The target was a cytochrome c from Vibrionales, with this sequence: MKKLTIALLIAVPMSTIAATEAVDNRQQAFSSIEKLNKQVSSELGNLNTDWQKVEGLSDNLVEHGLILTNSFAVSDKGGKAKEAVWSKPEKFNQLMLQMNQSFIELQQASLEQDKSKAERGLDSANNTCRACHRTYRSRW

The starting design was a 63-residue minibinder: MSKEERVMKLYKRLFKRLIKKGAEPSIIKQFFDNFVDKEEDLPNSPTKIRMKKLLEDQYEENQ

Folding the sequences together gives this model.
């Protein structure tokens, strides 16, 4: 018995996405996005930007953004998000779309090593995250 | 590698990784289809058609 298939640890969440685990995943993803945005900002500020690192950071940003979009789309109302997310969804969905588009723009810019495009993507993402937090997040 | 090919590799990689993390394939496909339709850096119809075919193939592969 050499080892178990440990790599499947993450496969569990789908059956519970309408439960407490989906709420924890959303909170974790928002926290990770804030942290990753700061790391991208720091890297873009370097004289010699490490584009491989920016690509990895932007991959994680897109992943977290789309996980959030999926979590809210399946109508999990059990969390701390304001009811307006589900009762008045139009602006929230627009903000989520803008955030995810900003992350993909950042990722594309990293593949092109285009600092100006990367900075625009990051600025757009930060503005969108702030708008979402002020409008649709209850107390941290 | 062309810009189109880099973008196609990016979307294929992201789609597969998101499915592995438990996202619903139909929601992911809808997002990427909408993004491809609105992407100004993909200016010609044959390129957009190829991108949508890639996304459809990923969706069918992961049902």

The site lay on the target's helices. One stretch ran from the acidic Glu55, Asp59 and Glu63, past the nonpolar Val62, Leu66 and Ile67, to Thr69 and Asn70. Another set Leu97, Ile104 and Leu111 among glutamines and glutamates, with Lys117 nearby. All structures and binding outcomes described here were computed, and none was measured.

## Trial 1: E39L

E39L replaced an acid in the binder's second helix with a nonpolar side chain. The starting design could not be placed reliably on the target, so Glu39 had no assignable partners. The mutation impaired predicted binding. The variant could not be placed either, leaving the loss unexplained.

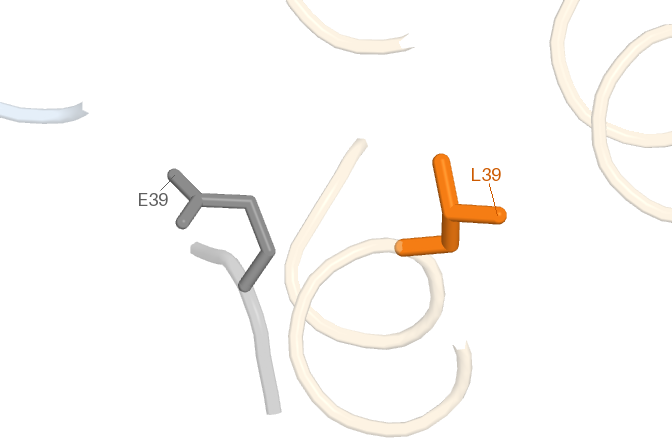
E39L, with the old binder laid onto the new pose, the old side chain gray and the new one orange; target residues, blue in close-ups, are too distant to appear. Dashes in these pictures mark polar contacts in a single prediction; some don't hold up in repeat predictions, and the text doesn't count them.

## Trial 2: L10A

L10A shortened a leucine in the binder's first helix whose contacts were unknown. Put simply, the binder was predicted to stick about as well as before, and the mutation was not kept. Ala10 grazed the target's Gln107 and Leu111, with no evident benefit.

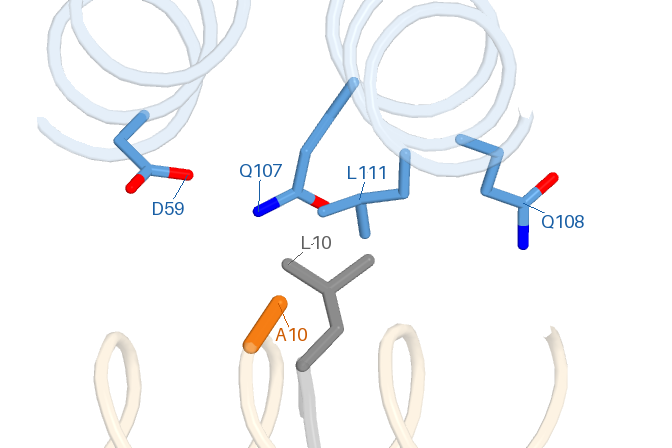
L10A with the target's Asp59, Gln107, Gln108 and Leu111.

## Trial 3: E24W

E24W put a large aromatic ring in the loop between the binder's first two helices, where Glu24 had no established partner. Of the two, the starting design was the better predicted binder. The variant's position remained uncertain, so no contact could account for the difference.

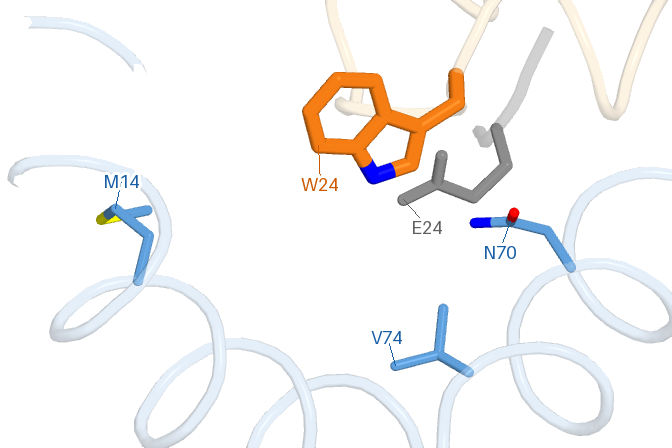
E24W with the target's Met14, Asn70 and Val74.

## Trial 4: L18R

L18R exchanged another first-helix leucine, also without known contacts, for arginine. The substitution reduced predicted affinity. No dependable binding arrangement emerged, although trading a nonpolar side chain for a charged one may have removed useful packing surface.

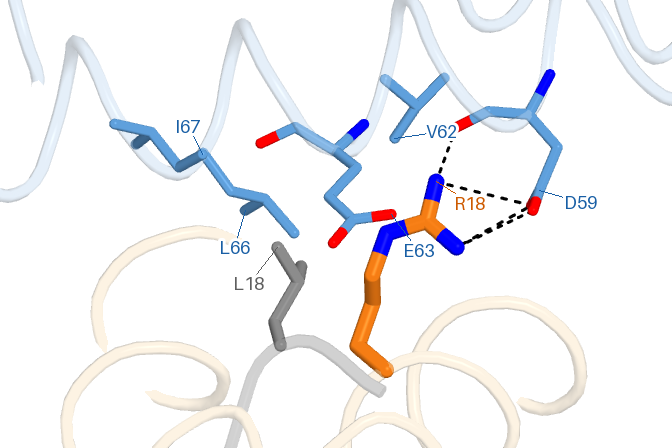
L18R with the target's Asp59, Val62, Glu63, Leu66 and Ile67.

## Trial 5: L18N and E24Y

L18N made the same helix position small and polar, while E24Y put an aromatic ring in the loop. Neither original residue had defined contacts. Together they impaired predicted binding, and the complex stayed unresolved. The result echoed the previous two trials, but could not be assigned to either mutation.

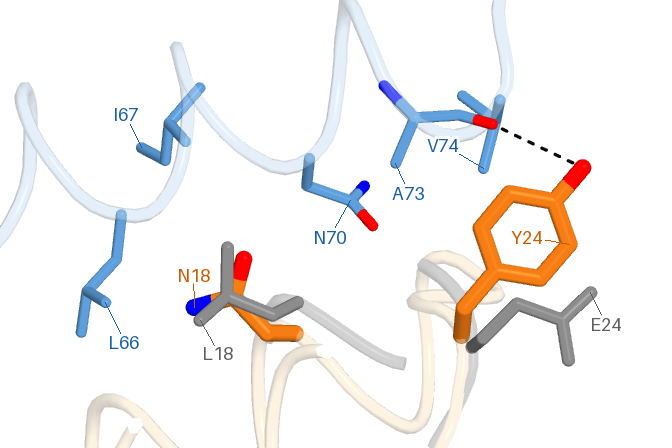
L18N and E24Y, with the old binder laid onto the new pose, beside the target's Leu66, Ile67, Asn70, Ala73 and Val74.

## Trial 6: R17P

R17P replaced a first-helix arginine, whose partners were undetermined, with proline. In short, the binder was expected to stick less tightly. It again lacked a reliable placement. Proline cannot donate a backbone hydrogen bond and may have distorted the helix, besides removing a positive charge.

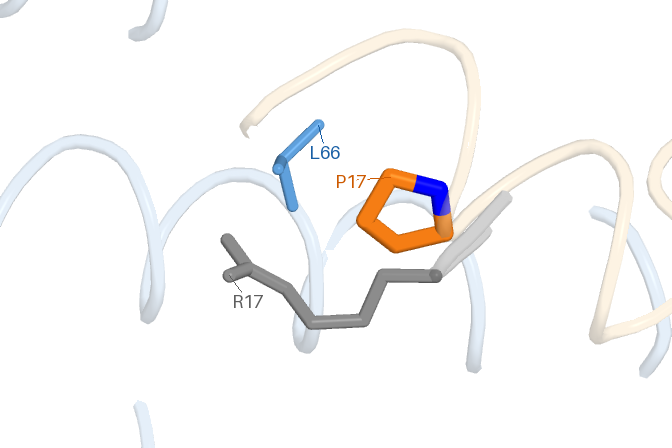
R17P, with the old binder laid onto the new pose, beside the target's Leu66.

## Trial 7: F31A

F31A cut a second-helix phenylalanine, with no assignable contacts, down to alanine. Between the starting design and this variant, the better predicted binder was the variant by far, and it became the best design so far.

The binder now took up a defined position, with Ala31 lightly touching the target's Leu66, Asn100 and Ile104. Such slight contact was unlikely to supply the gain directly. More probably, the phenyl ring had been in the way, and removing it let the surrounding binder residues settle against the target.

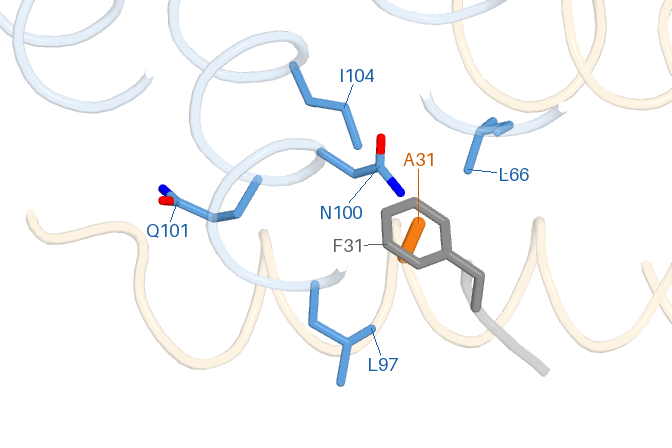
F31A with the target's Leu66, Leu97, Asn100, Gln101 and Ile104.

## Trial 8: E39D

E39D, made on the F31A design, shortened the binder's Glu39 by one methylene group. That glutamate had formed a salt bridge with the target's Lys117 while lying near the like-charged Glu105. The substitution greatly reduced predicted affinity.

Asp39 only brushed the target's Gln108, suggesting that the charge needed glutamate's reach. Elsewhere, binder Arg17 gained a salt bridge to target Asp59, but binder Arg6 and Phe35 lost their packing against Glu112 and Gln101, respectively.

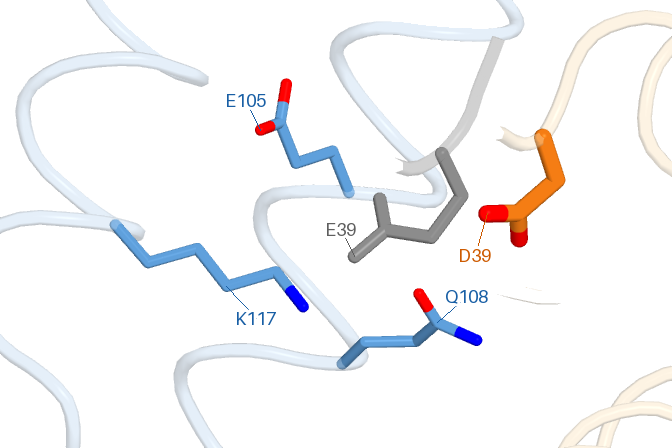
E39D with the target's Glu105, Gln108 and Lys117.

## Trial 9: K21I

K21I placed a branched, nonpolar residue near the end of the binder's first helix. Lys21 had rested against the target's Glu63 and formed a salt bridge with it. The mutation severely impaired predicted binding, and the binder no longer had a dependable position. Isoleucine could not pair with the acid, so the lost salt bridge was a likely cause.

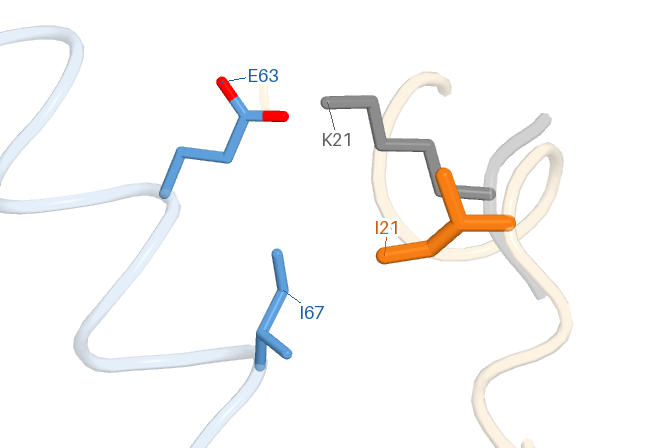
K21I with the target's Glu63 and Ile67.

## Trial 10: I27V and F32Y

I27V trimmed a second-helix residue that lay against the target's Thr69 and Asn70, and F32Y added a hydroxyl to the ring resting on the target's Ile104. Put simply, the pair made the modelled binder stick far less tightly. Its placement became uncertain. Reduced packing at position 27 or a poorly accommodated hydroxyl at 32 could have been responsible, but neither was tested alone.

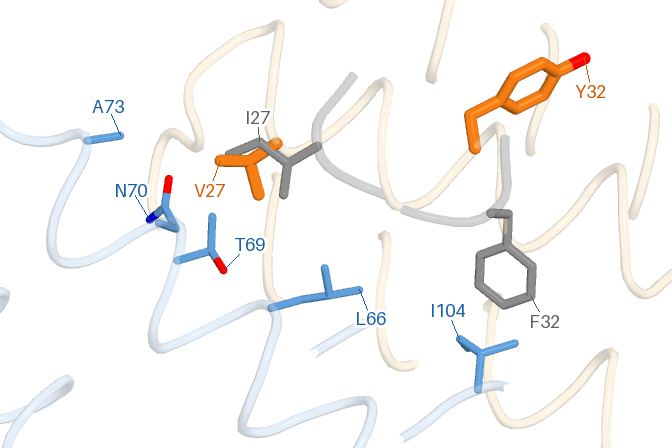
I27V and F32Y with the target's Leu66, Thr69, Asn70, Ala73 and Ile104.

## Trial 11: E24P and F32M

E24P changed the binder loop residue whose backbone hydrogen-bonded to the target's Asn70. F32M swapped the ring on the target's Ile104 for a flexible chain. Of the two designs, the best design so far was much the better predicted binder. The variant yielded no trustworthy contacts. Proline may have disturbed the loop's hydrogen bond, methionine may have fitted less well than the ring, or both.

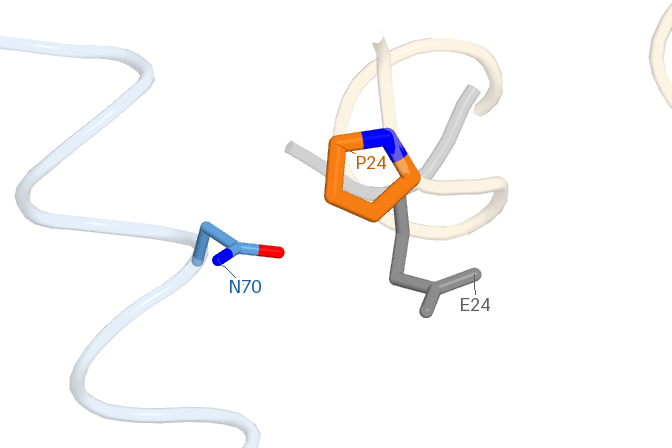
E24P, with the variant laid onto the earlier design's pose, beside the target's Asn70.

## Trial 12: K38E and L42D

K38E reversed the charge of a second-helix residue that just reached the target's Gln101. L42D made a binder loop residue acidic, where leucine had made no consistent target contact. The substitutions enhanced predicted affinity, and both were carried forward.

Glu38 packed against Gln101, while Asp42 still had no regular partner. Binder Leu14 gained contact with target Glu63, although binder Lys3 lost its salt bridge to Glu112, and Leu10 and Phe35 lost packing on the target's Leu111 and Gln108. Closer contact with Gln101 may have helped, but the mixed changes did not single out either mutation.

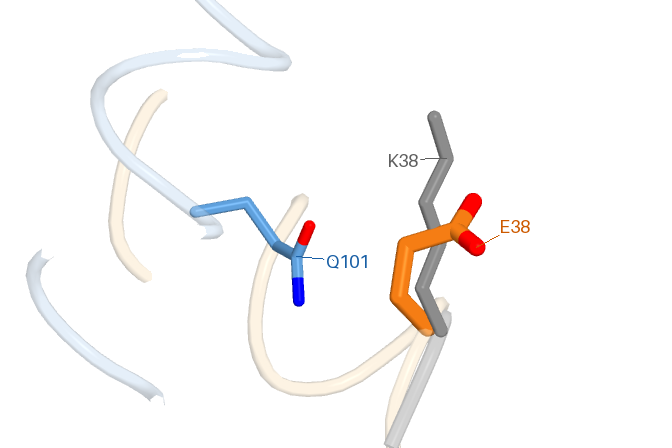
K38E with the target's Gln101.

## Trial 13: I28R and A31L

I28R and A31L enlarged two residues of the binder's second helix. Both had lightly touched the target's Leu66, and Ala31 had also skimmed its Leu97, Asn100 and Ile104. The pair sharply impaired predicted binding and left no reliable arrangement. Renewed crowding at position 31 would agree with the F31A result, although a charged arginine near Leu66 could also have done harm.

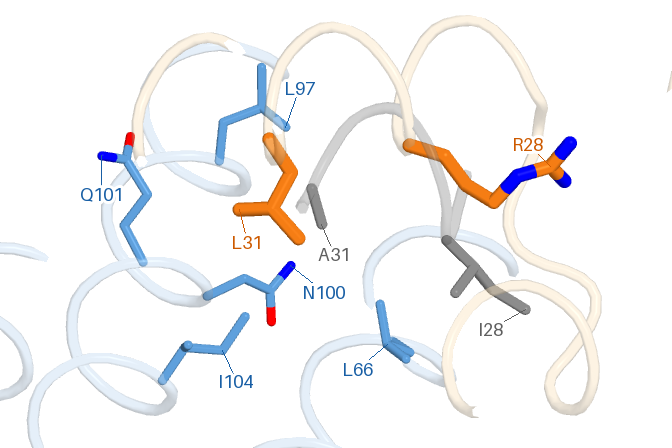
I28R and A31L with the target's Leu66, Leu97, Asn100, Gln101 and Ile104.

## Trial 14: I27W

I27W introduced a bulky indole where the binder's Ile27 had sat against the target's Thr69. The binder was predicted to hold on far less tightly.

Trp27 kept that contact and also reached the target's Ala73, but binder Gln30 lost its packing against target Leu97. The larger ring may have shifted the second helix, so that an added local contact came at the expense of the overall fit.

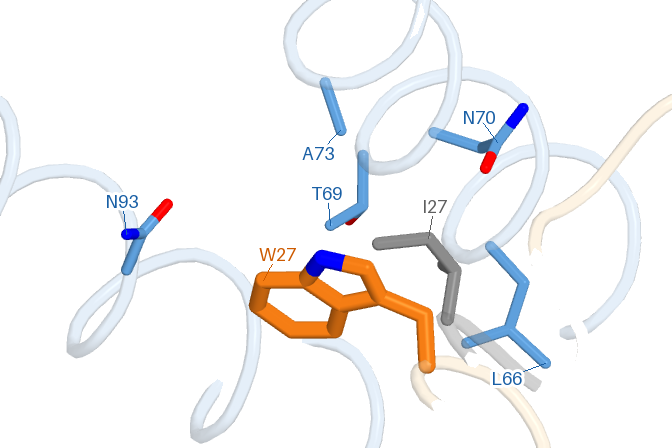
I27W with the target's Leu66, Thr69, Asn70, Ala73 and Asn93.

## Trial 15: A23I and E39V

A23I enlarged a binder loop residue that grazed the target's Asn70. E39V removed the binder acid lying near the target's Glu105. Of the two designs, the best design so far remained the better predicted binder.

Ile23 packed against the target's Leu66, Ile67 and Asn70, while Val39 had no lasting contact. In the binder's first helix, Val7 and Leu10 gained packing on Leu111 and Arg13 paired with Glu55, but Arg6 lost its packing on Leu111 and its salt bridge to Glu112. These contacts did not clearly explain the loss, though the earlier replacements of Glu39 had also fared poorly.

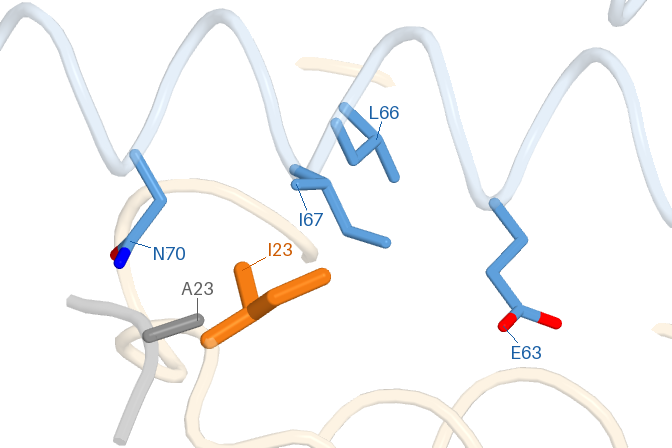
A23I with the target's Glu63, Leu66, Ile67 and Asn70.

## Trial 16: L14M

L14M put a longer, unbranched side chain in the binder's first helix, where Leu14 had rested on the target's Val62 and Glu63. The substitution enhanced predicted affinity and was kept.

Met14 lay against the target's Asp59 and Val62. Binder Lys3 and Leu10 gained packing on target Glu112 and Leu111, and binder Arg13 gained a salt bridge to Glu55. Lys3 also left the vicinity of the target's like-charged Lys117, while binder Arg6 gave up its Leu111 packing and Glu112 salt bridge. Methionine's flexibility may have let the whole helix seat more favorably.

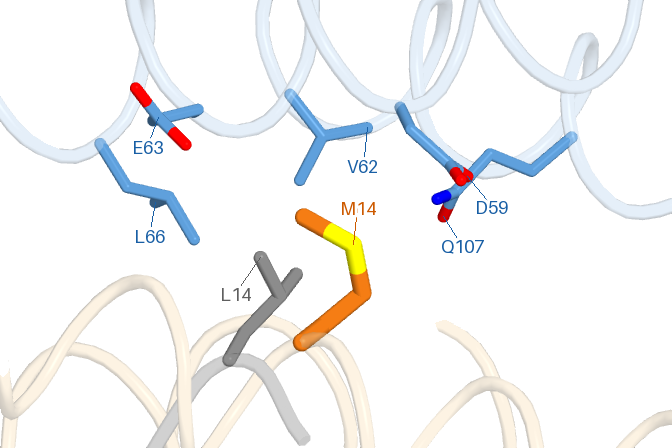
L14M with the target's Asp59, Val62, Glu63, Leu66 and Gln107.

## Trial 17: F32D

F32D replaced the binder ring lying against the target's Ile104 with a short acid. The mutation greatly impaired predicted binding, and the complex lost its defined arrangement. Aspartate probably both removed nonpolar packing and brought a charge to a surface poorly suited to it.

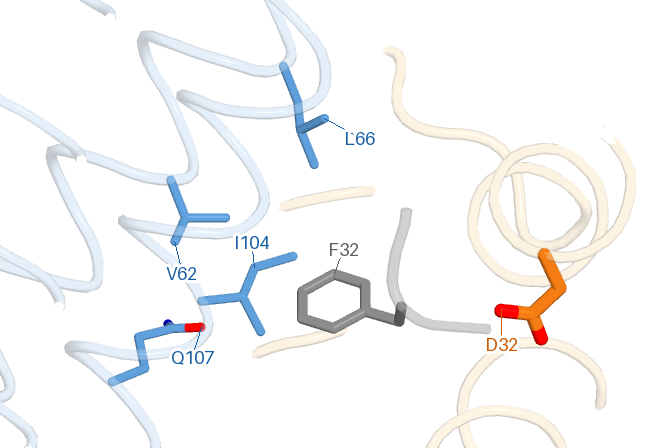
F32D, with the variant laid onto the earlier design's pose, beside the target's Val62, Leu66, Ile104 and Gln107.

## Trial 18: R13Y

R13Y put a neutral aromatic residue in place of the binder's Arg13, which had formed salt bridges with the target's Glu55 and Asp59. Put simply, the binder was expected to stick far less tightly. It could no longer be placed with confidence, plausibly because tyrosine could not replace the charge pairing with those acids.

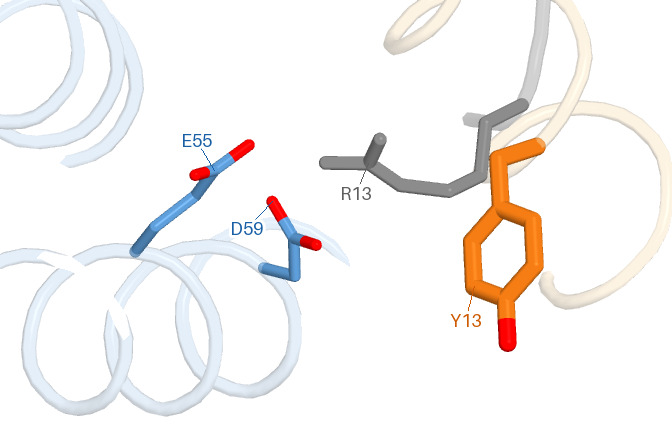
R13Y, with the variant laid onto the earlier design's pose, beside the target's Glu55 and Asp59.

## The final design

The highest-ranked variant came from trial 16 and carried L14M, F31A, K38E and L42D. It was predicted to bind far better than the start, through a confidently modelled interface.

Its sequence was: MSKEERVMKLYKRMFKRLIKKGAEPSIIKQAFDNFVDEEEDDPNSPTKIRMKKLLEDQYEENQ

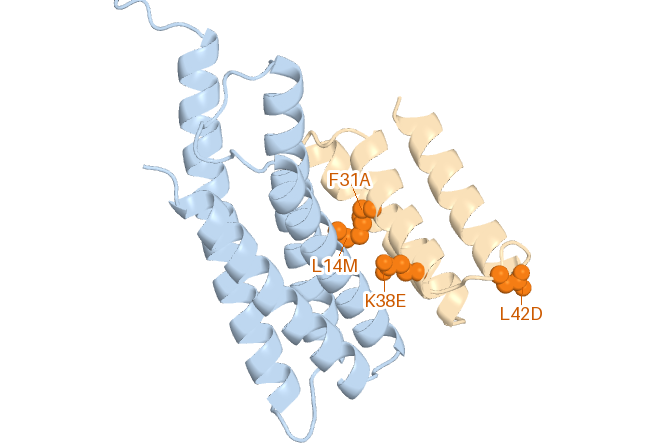
The final complex, with the target pale blue, the binder pale orange and the side chains that differ from the start shown as orange spheres.

## What the target wanted from a binder

Along the binder's first helix, the predictions favored long, positive side chains facing the target's acids. Arg13 paired with Glu55 and Asp59, Arg17 with Asp59 and Glu63, and Lys21 with Glu63. Nonpolar residues lay between them, with methionine preferred to leucine at 14 and Leu18 covering the target's Leu66 and Ile67. Binder Val7 and Leu10 met target Leu111, although alanine at 10 had made little difference in the starting design.

In the loop and second helix, the predictions favored a close fit. Binder Ala23, the Glu24 backbone and Ile27 gathered around the target's Asn70. Position 31 did best with a small side chain against target Leu66, while the rings of binder Phe32 and Phe35 covered Ile104. Position 39 did best as glutamate, long enough to reach the target's Lys117. Binder Glu38 and Asp42 were supported only as a pair.

The predictions argued against neutral replacements at binder positions 13 and 21, proline in the first helix, polar or charged residues at 18, large rings at 24, 27 or 31, an acid at 32, and a shorter or nonpolar side chain at 39.